# Fitting a minibinder to a DUF2384 domain

The surface our binder covers is mostly helical, a patch of leucines, valines and alanines with a phenylalanine, a methionine and several charged side chains among them. It belongs to a DUF2384 domain-containing protein from the Telluria group.

Here is the target, which may be one domain of that protein: MREAPGVQLFDAVEAGVPTDVVKLIAKATGEPASVIMGLAGVSQTTFVRNEAANKPLPDVAGHRIMAYLRLLATLHRMLDESGDPEQMKSFDLEGWFAHWVHESLPELGDKTPADMLRNPEGQRAVEQVLERMRGGLAA

And here is our starting minibinder, 68 residues long: MPTEEEIKEVDALADLVEKHKDDPMEIYKIIIKIWAKGYSDEQLKNFLKIAEERGKENLAKVLKFMLA

Here is the predicted structure of the unmutated complex.
């Protein structure tokens, strides 16, 4: 029963990350859900099966989604701490971040942030790239 | 032992969650905003305890997801 899916879609925290979170990210960023699935490393077949069964994402995909969300939130906080409030009002941070994760970066050996999010060491490398960009983002 | 400031923050967050409890995109935005405030995991765990003690079930669900 999904008559009130709002906060209830997060009920399965002990069982993993709900499949609907992928769709919420897609809507927030303007990206196709298939792109978000690819970032998480979940096939469309697995996603559809788990959604139909009301099961969460596979564990590894769920961890990648959580890492993506925490990086986005870290970016929000960095801009809040350093940014010009007027610039922050007009900046589409979700859209920028969703595009940026697919750009090849020399700092990452010409890999993308999305590639690096596959494991914890890569996640840390992306965080460090964001920290170095901080002054440029706020400028 | 919860401080007055922690209790007030939990109550404010709980009210915000209740206002939007039927809108999944708004709950998503709230989660991002809570993380962006820079609370530590220990602070979020304290908020969860307070939310549970004060019967703030919907905020507790959100905080459990965030701590997963």
């Amino acid at each position: 029963m999904r008559e009130a899916p709002g906060v209830q879609l997060f009920d399965a925290v002990e069982a993993g990350v709900p499949t609907d979170v992928v769709k919420l990210i897609a809507k927030a960023t303007g990206e196709p859900a298939s792109v978000i699935m690819g970032l998480a490393g979940v096939s469309q077949t697995t996603f559809v099966r788990n959604e139909a069964a009301n099961k969460p994402l596979p564990d590894v995909a769920g961890h990648r989604i959580m890492a993506y969300l925490r990086l986005l939130a870290t970016l929000h906080r960095m801009l809040d701490e350093s940014g010009d409030p007027e610039q922050m009002k007009s900046f589409d941070l979700e859209g920028w971040f969703a595009h940026w994760v697919h750009e090849s970066l020399p700092e990452l050996g010409d890999k993308t942030p999305a590639d690096m999010l596959r494991n914890p060491e890569g996640q840390r490398a992306v965080e460090q790239v964001l920290e170095r960009m901080r002054g440029g983002l706020a400028a | 032992m919860p401080t007055e400031e922690e209790i007030k923050e939990v109550d404010a967050l709980a009210d915000l969650v209740e206002k939007h409890k039927d809108d999944p995109m708004e709950i998503y935005k709230i989660i991002i905003k809570i993380w962006a405030k820079g609370y530590s995991d220990e602070q979020l765990k304290n908020f969860l305890k307070i939310a549970e003690e004060r019967g703030k079930e919907n905020l507790a669900k959100v905080l459990k997801f965030m701590l997963a």

Every structure and every verdict on binding is computed from a model of the interface, with nothing measured. Each variant is made from the best design so far, which we call the parent, and compared with it. Substitutions are always in the binder.

## Ile27→Gln and Tyr28→Met

We begin on the binder's second helix, where Ile27 rests against target Val7 and Phe10, and Tyr28 against target Leu24, Ile25, Ala28 and Leu69. With glutamine and methionine in their places, predicted affinity decreases sharply, and we keep the parent. The variant has no reliable placement on the target. A polar amide on nonpolar surface and the loss of a broad ring could each be responsible.

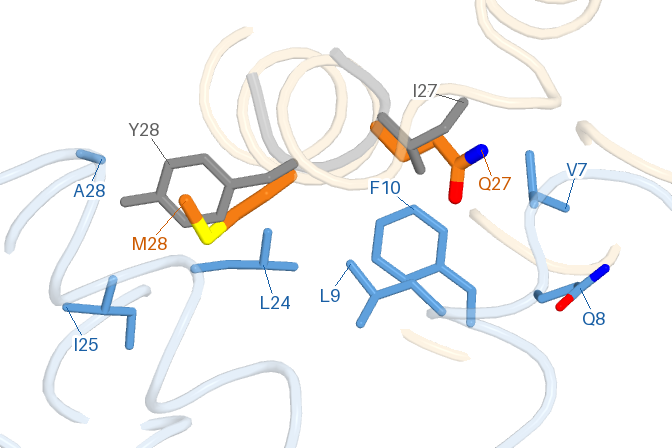
Ile27→Gln and Tyr28→Met near target Val7, Phe10 and Leu24, with old side chains in gray, new ones in orange and target residues in blue. Only one of the repeated predictions is pictured each time, with dashes for its possible hydrogen bonds; only those that persist from model to model count as bonds in the text.

## Phe65→Glu

Phe65, on the binder's fourth helix, lies among target Phe10, Val17, Pro18, Val21 and Met66. The glutamate variant is predicted to bind far more weakly, and its position on the target is uncertain. Those nonpolar neighbors probably cannot compensate a carboxylate for the water it would give up.

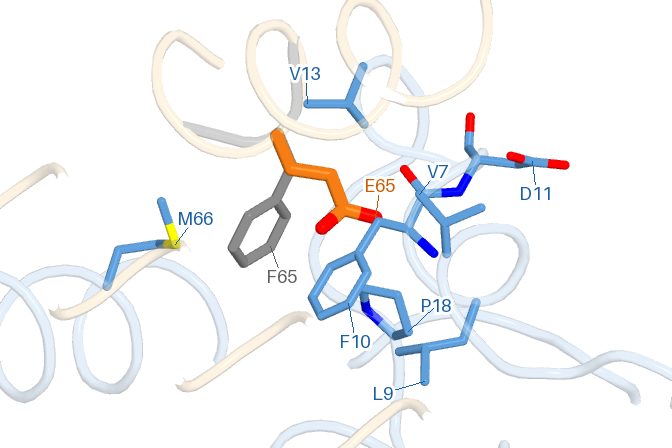
Phe65→Glu, laid onto the parent's pose, near target Phe10, Pro18 and Met66.

## Ile31→Leu and Ile32→Ser

Back on the second helix, Ile31 touches target Phe10, while Ile32 meets target Leu69, Ala73 and His76. Substituting leucine and serine brings a large decrease in predicted affinity, with no dependable complex to inspect. Small, polar serine plausibly leaves nonpolar surface uncovered, though leucine's different branching may also matter.

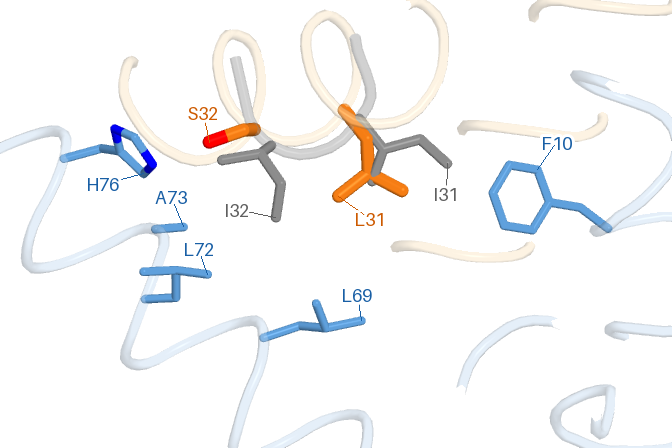
Ile31→Leu and Ile32→Ser beside target Phe10, Leu69, Ala73 and His76.

## Lys21→Leu and Asn58→Ile

Both of these binder residues meet target Val7: Lys21 from a loop, through a hydrogen bond between backbones, and Asn58 by leaning on it from the fourth helix. When both become hydrophobic, predicted affinity falls steeply. The binding arrangement is too uncertain to tell us why.

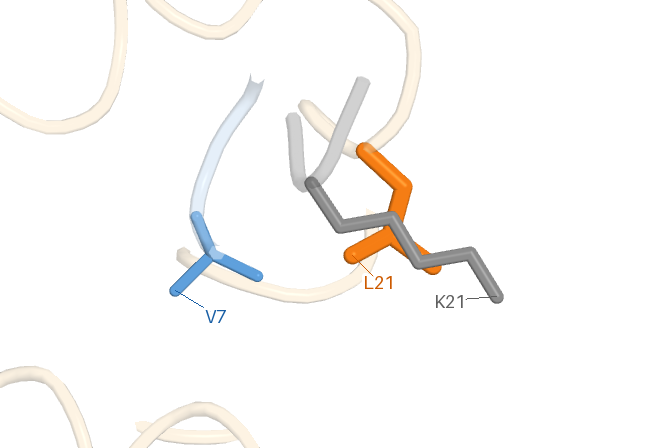
Lys21→Leu, laid onto the parent's pose, next to target Val7.

## Ile31→Met and Ile32→Trp

Now methionine replaces the isoleucine on target Phe10, and tryptophan the one on target Leu69, Ala73 and His76. This variant is predicted to bind much more weakly and cannot be placed with confidence. Tryptophan may be too bulky here, or flexible methionine may fit less snugly.

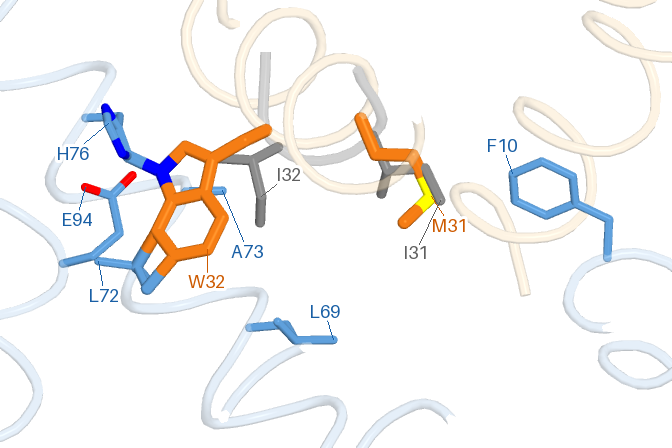
Ile31→Met and Ile32→Trp with target Phe10, Leu69, Leu72, Ala73 and His76.

## Tyr28→Ile and Asn58→Trp

Here we shrink Tyr28, which spans target Leu24, Ile25, Ala28 and Leu69, and enlarge Asn58, beside target Val7. Predicted affinity decreases greatly, and no trustworthy pose emerges. Both variants lacking Tyr28 fare badly, which suggests its ring matters, but each carries a second substitution.

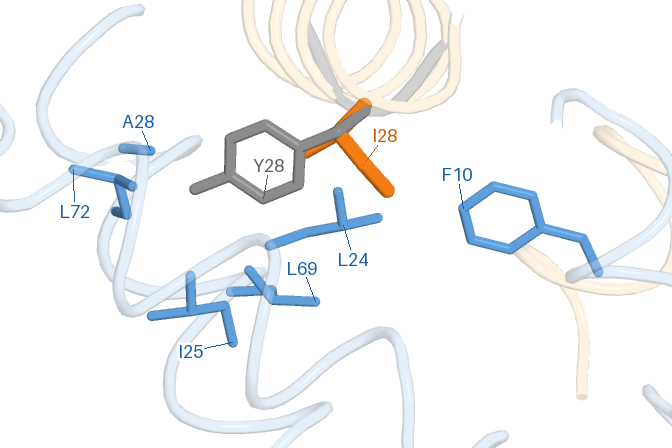
Tyr28→Ile, laid onto the parent's pose, among target Leu24, Ile25, Ala28 and Leu69.

## Pro24→Leu and Val62→Glu

Pro24 opens the binder's second helix, against target Gly6, Leu9 and Leu24. Val62, on the fourth, only grazes target Val7. With leucine and glutamate there, modeled binding is far weaker and the pose is unresolved. Losing the compact proline may spoil the fit, or the new charge may disturb the binder's own packing.

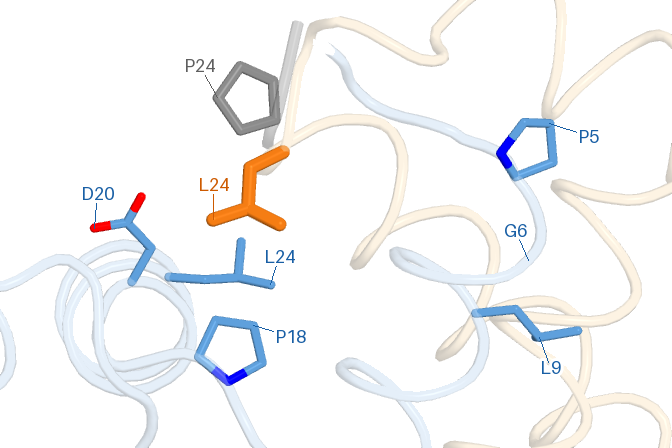
Pro24→Leu near target Gly6, Leu9 and Leu24.

## Asp11→Glu and Met25→Phe

Binder Asp11, on the first helix, has no lasting contact with the target. Met25, on the second, lies across target Leu24, Lys27 and Ala28. With glutamate and phenylalanine, predicted affinity increases, and this variant becomes the parent. Phe25 covers the same residues, Glu11 makes no steady contact, and binder Pro24 loses touch with target Leu9. These contacts do not explain the gain, and we cannot assign it to either substitution.

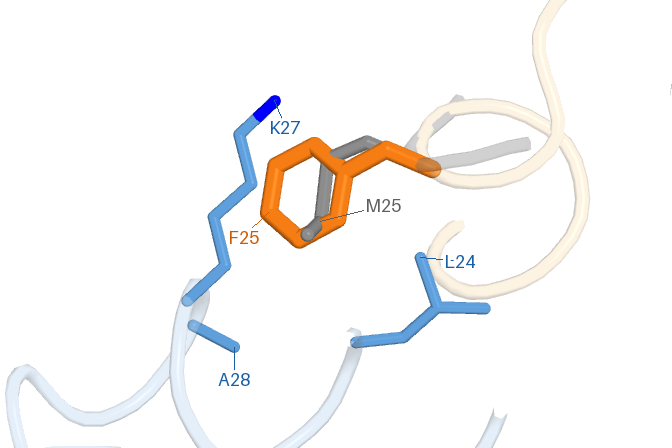
Met25→Phe against target Leu24, Lys27 and Ala28.

## Trp35→Phe

Farther along the second helix, Trp35 sits against target Met66, Leu69, Arg70 and Ala73. The phenylalanine variant is predicted to bind more tightly, so we carry it forward. Phe35 keeps those neighbors except Leu69. Meanwhile, binder Lys21 gains contact with target Ala4 and a backbone hydrogen bond to target Gly6, and binder Asp22 reaches target Pro5. Perhaps the smaller ring lets the binder settle so that its loop engages.

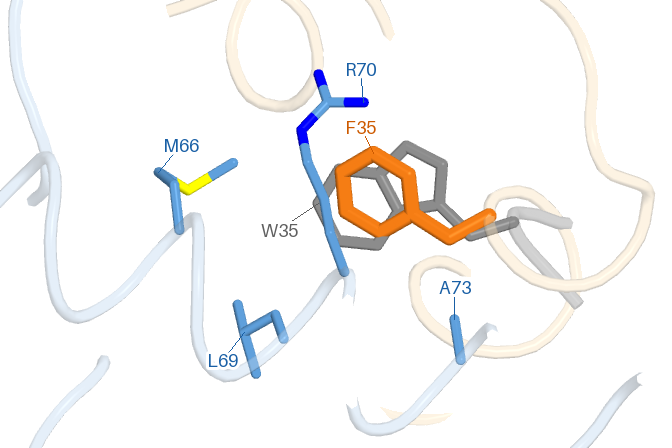
Trp35→Phe among target Met66, Leu69, Arg70 and Ala73.

## Phe35→Leu

What happens when leucine replaces that ring, now against target Met66, Arg70 and Ala73? Predicted affinity decreases sharply, and Phe35 stays. Leu35 touches only target Leu69, so it seems to lack the reach and flat face needed to span this site.

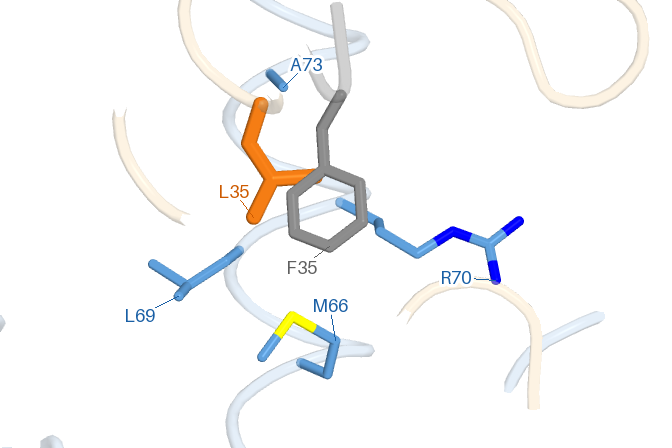
Phe35→Leu with target Met66, Leu69, Arg70 and Ala73.

## Phe25→Glu

In the current parent, Phe25 touches target Lys27 and Ala28. Glutamate leaves predicted affinity essentially unchanged, and the parent stands. Glu25 lies along Lys27 and forms a salt bridge with it but loses Ala28, while binder Phe35 picks up target Leu69. The charge pair may roughly repay the lost nonpolar contact.

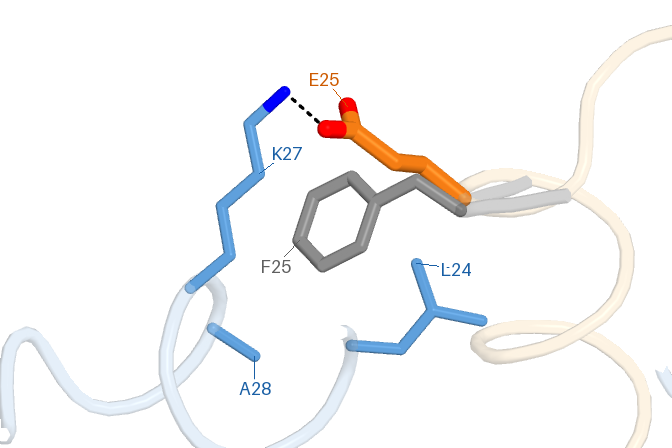
Phe25→Glu beside target Leu24, Lys27 and Ala28.

## Lys21→Ile

Loop residue Lys21 now touches target Ala4 and shares backbone hydrogen bonds with target Gly6 and Val7. With isoleucine, the binder is predicted to bind more weakly. Ile21 contacts Ala4 and Val7 and keeps the bond to Gly6, but loses the one to Val7. Binder Tyr28 also loses a hydrogen bond to target Glu94, and Ile32 parts from target Ala73 and His76. A side chain that branches so near the backbone may reshape the loop and tilt the adjoining helix.

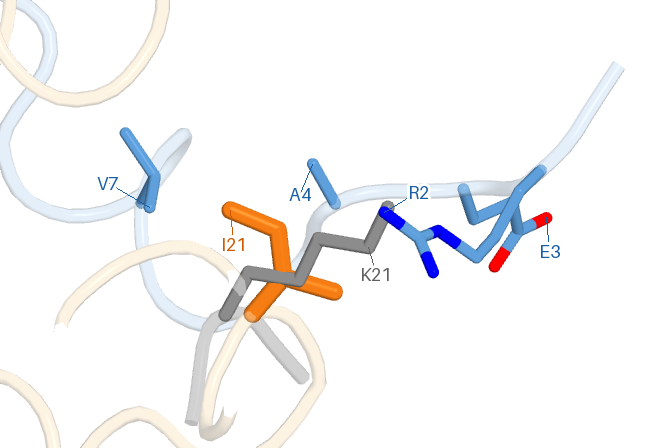
Lys21→Ile near target Glu3, Ala4 and Val7.

## Met1→Ser and Phe25→Met

Met1, at the binder's tip and without steady target contact, becomes serine. Phe25, on target Lys27 and Ala28, returns to methionine. Predicted affinity increases, and both substitutions pass into the new parent. Met25 adds target Leu24 to those neighbors, perhaps because a flexible chain suits the pose adopted with Phe35. Yet we have now seen gains with this swap in both directions, each time alongside another substitution, so the credit remains unsettled.

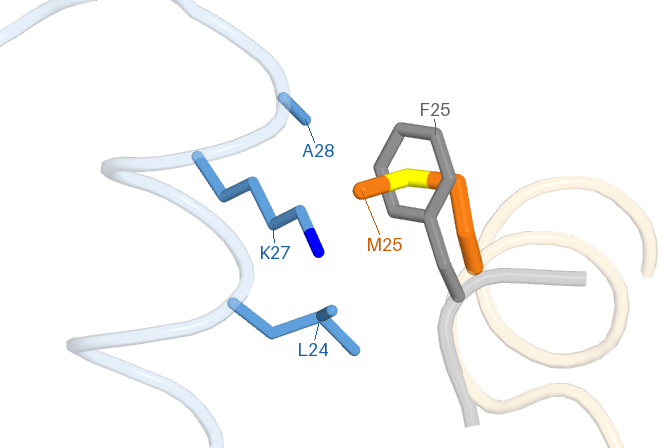
Phe25→Met against target Leu24, Lys27 and Ala28.

## Lys21→Leu and Asp23→Ala

In the binder's loop, Lys21 holds its contacts with target Ala4, Gly6 and Val7, while Asp23 just brushes Gly6. Leucine and alanine produce a large drop in predicted affinity. Leu21 retains only the backbone bond to Gly6, and Ala23 has no stable contact. An aspartate just before a helix often caps it, so its removal might loosen this turn.

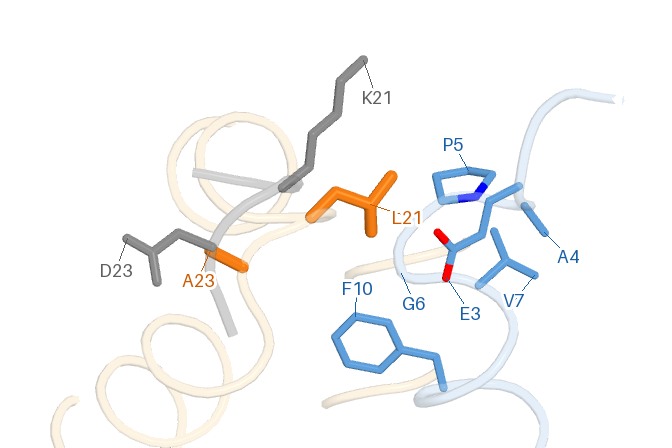
Lys21→Leu and Asp23→Ala alongside target Ala4, Pro5, Gly6 and Val7.

## Phe35→Trp

Phe35, which in this parent contacts target Met66 and Arg70, goes back to tryptophan. The variant is predicted to bind far more weakly. Trp35 adds target Leu69 and Ala73, but binder Tyr28 loses its hydrogen bond and packing with target Glu94, and binder Ala36 leaves target Ala73. The larger ring appears to win local contact by propping up the rest of the helix.

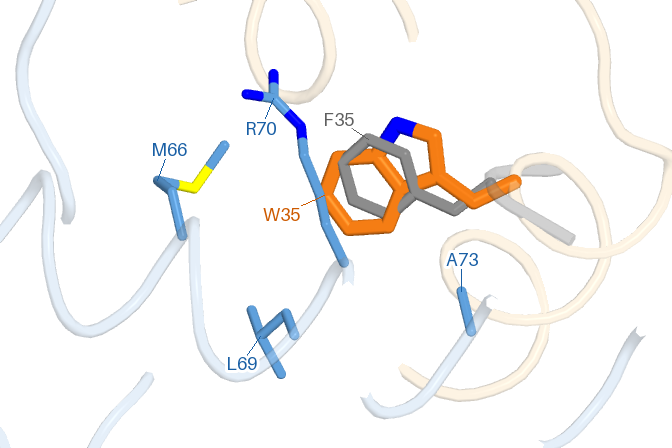
Phe35→Trp among target Met66, Leu69, Arg70 and Ala73.

## Lys21→Leu and Asp23→Thr

Leucine replaces Lys21 beside target Ala4, Gly6 and Val7, this time with threonine for Asp23, which skims Gly6. Predicted affinity decreases greatly. Leu21 only grazes Gly6 and Val7, and Thr23 finds no steady partner. Binder Asp22, Pro24 and Ile27 lose target Pro5, Leu9 and Val7 respectively, although binder Lys64 gains target Val13. Threonine can cap a helix too, so suspicion falls on Leu21, but no variant tests that leucine alone.

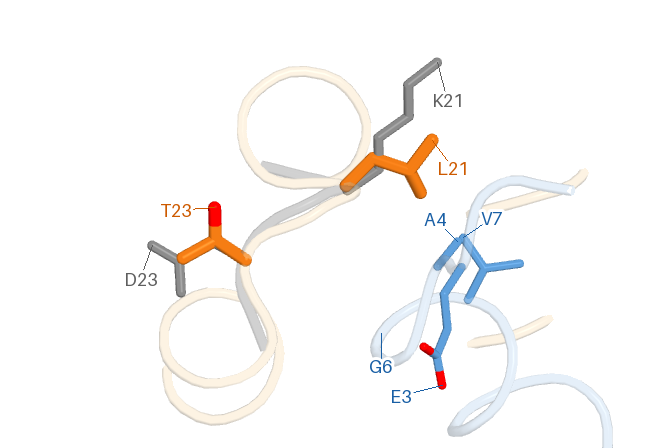
Lys21→Leu and Asp23→Thr near target Ala4, Gly6 and Val7.

## Pro24→Ser and Ile32→Glu

Binder Pro24 nestles against target Gly6, Leu9 and Leu24, and Ile32 against target Leu69, Leu72, Ala73 and His76. With serine and glutamate, binding is predicted to be much weaker. Ser24 hydrogen-bonds to the Gly6 backbone but loses Leu9, and the binder's loop gives up target Ala4, Pro5 and its own bond to Gly6. Glu32 loses the isoleucine's contacts and sits near target Glu94. Charge repulsion and a displaced loop probably both contribute.

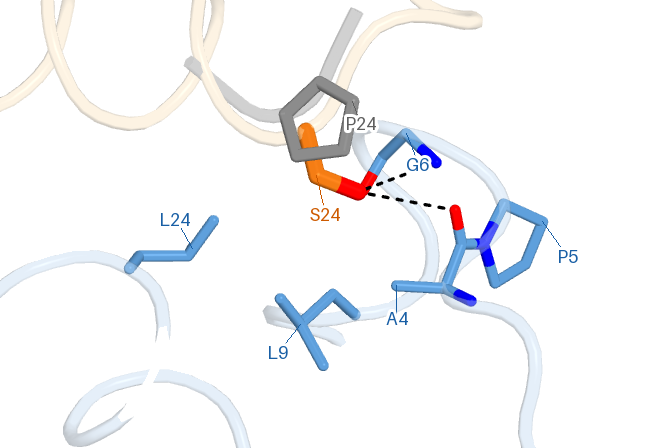
Pro24→Ser with target Gly6, Leu9 and Leu24.

## Ile32→Phe and Phe65→Gln

Phenylalanine replaces Ile32 on target Leu69, Leu72, Ala73 and His76, and glutamine replaces Phe65 among target Phe10, Val17, Pro18, Val21, Met66 and Leu69. Predicted affinity falls far below the parent's, and the binder shifts. Phe32 keeps only Leu72 and Ala73, and Gln65 makes just glancing contacts. Binder Met25 moves onto target Asp20 and Tyr28 onto target Val17 and Pro18, while Lys21 loses its backbone bonds. Loss of an aromatic anchor would fit both this result and Phe65→Glu, though Phe32 may share the blame.

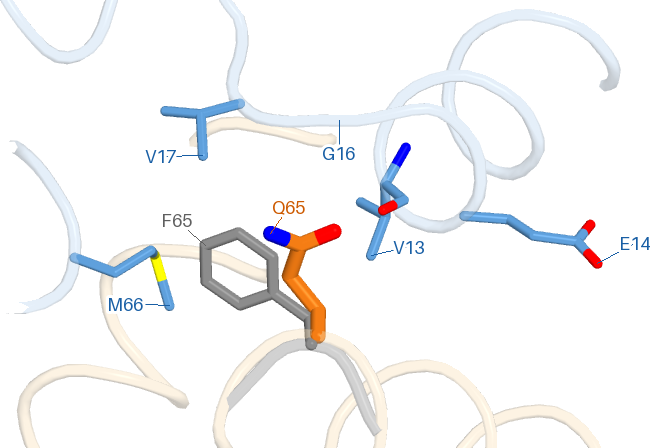
Phe65→Gln, with the parent laid onto the new pose, near target Val13, Gly16, Val17 and Met66.

## Met1→Ser, Asp11→Glu and Trp35→Phe together

The best design carries these three substitutions, with position 25 back at methionine. It is predicted to bind far more tightly than the starting design, and its interface is modeled with confidence.

Its sequence is: SPTEEEIKEVEALADLVEKHKDDPMEIYKIIIKIFAKGYSDEQLKNFLKIAEERGKENLAKVLKFMLA

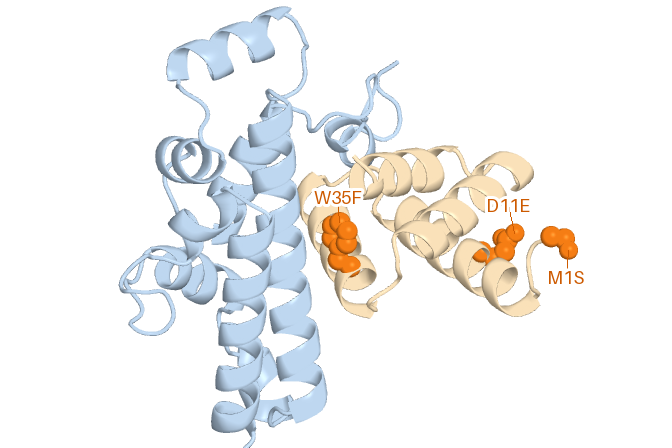
The whole final complex, with the target in pale blue, the binder in pale orange and side chains that differ from the start as orange spheres.

So what does this target want? The predictions favor a nonpolar face on the binder's second helix. Compact Pro24 sits by target Gly6, Ile27 and Ile31 cover target Phe10, and Ile32 lies on target Leu69 and Ala73. Tyr28 offers both a ring for packing and a hydrogen bond to target Glu94. Our evidence for these positions comes from paired substitutions, so their individual weights are uncertain.

Single substitutions speak more clearly. Position 35 favors phenylalanine, with leucine apparently too small and tryptophan too large. Position 65 strongly favors its aromatic ring over an acid. Position 21 does best with lysine among the residues tried, seemingly because the loop then keeps its backbone bonds to target Gly6 and Val7. Position 25 is more tolerant, accepting methionine, phenylalanine or a glutamate paired with target Lys27. The final model also has a salt bridge from binder Asp41 to target Arg70, which no variant tests.

The predictions argue against polar or charged side chains on the nonpolar patch, an acid near target Glu94, and leucine or isoleucine at position 21. They favor side chains sized so that the helices and the loop can all meet the target at once.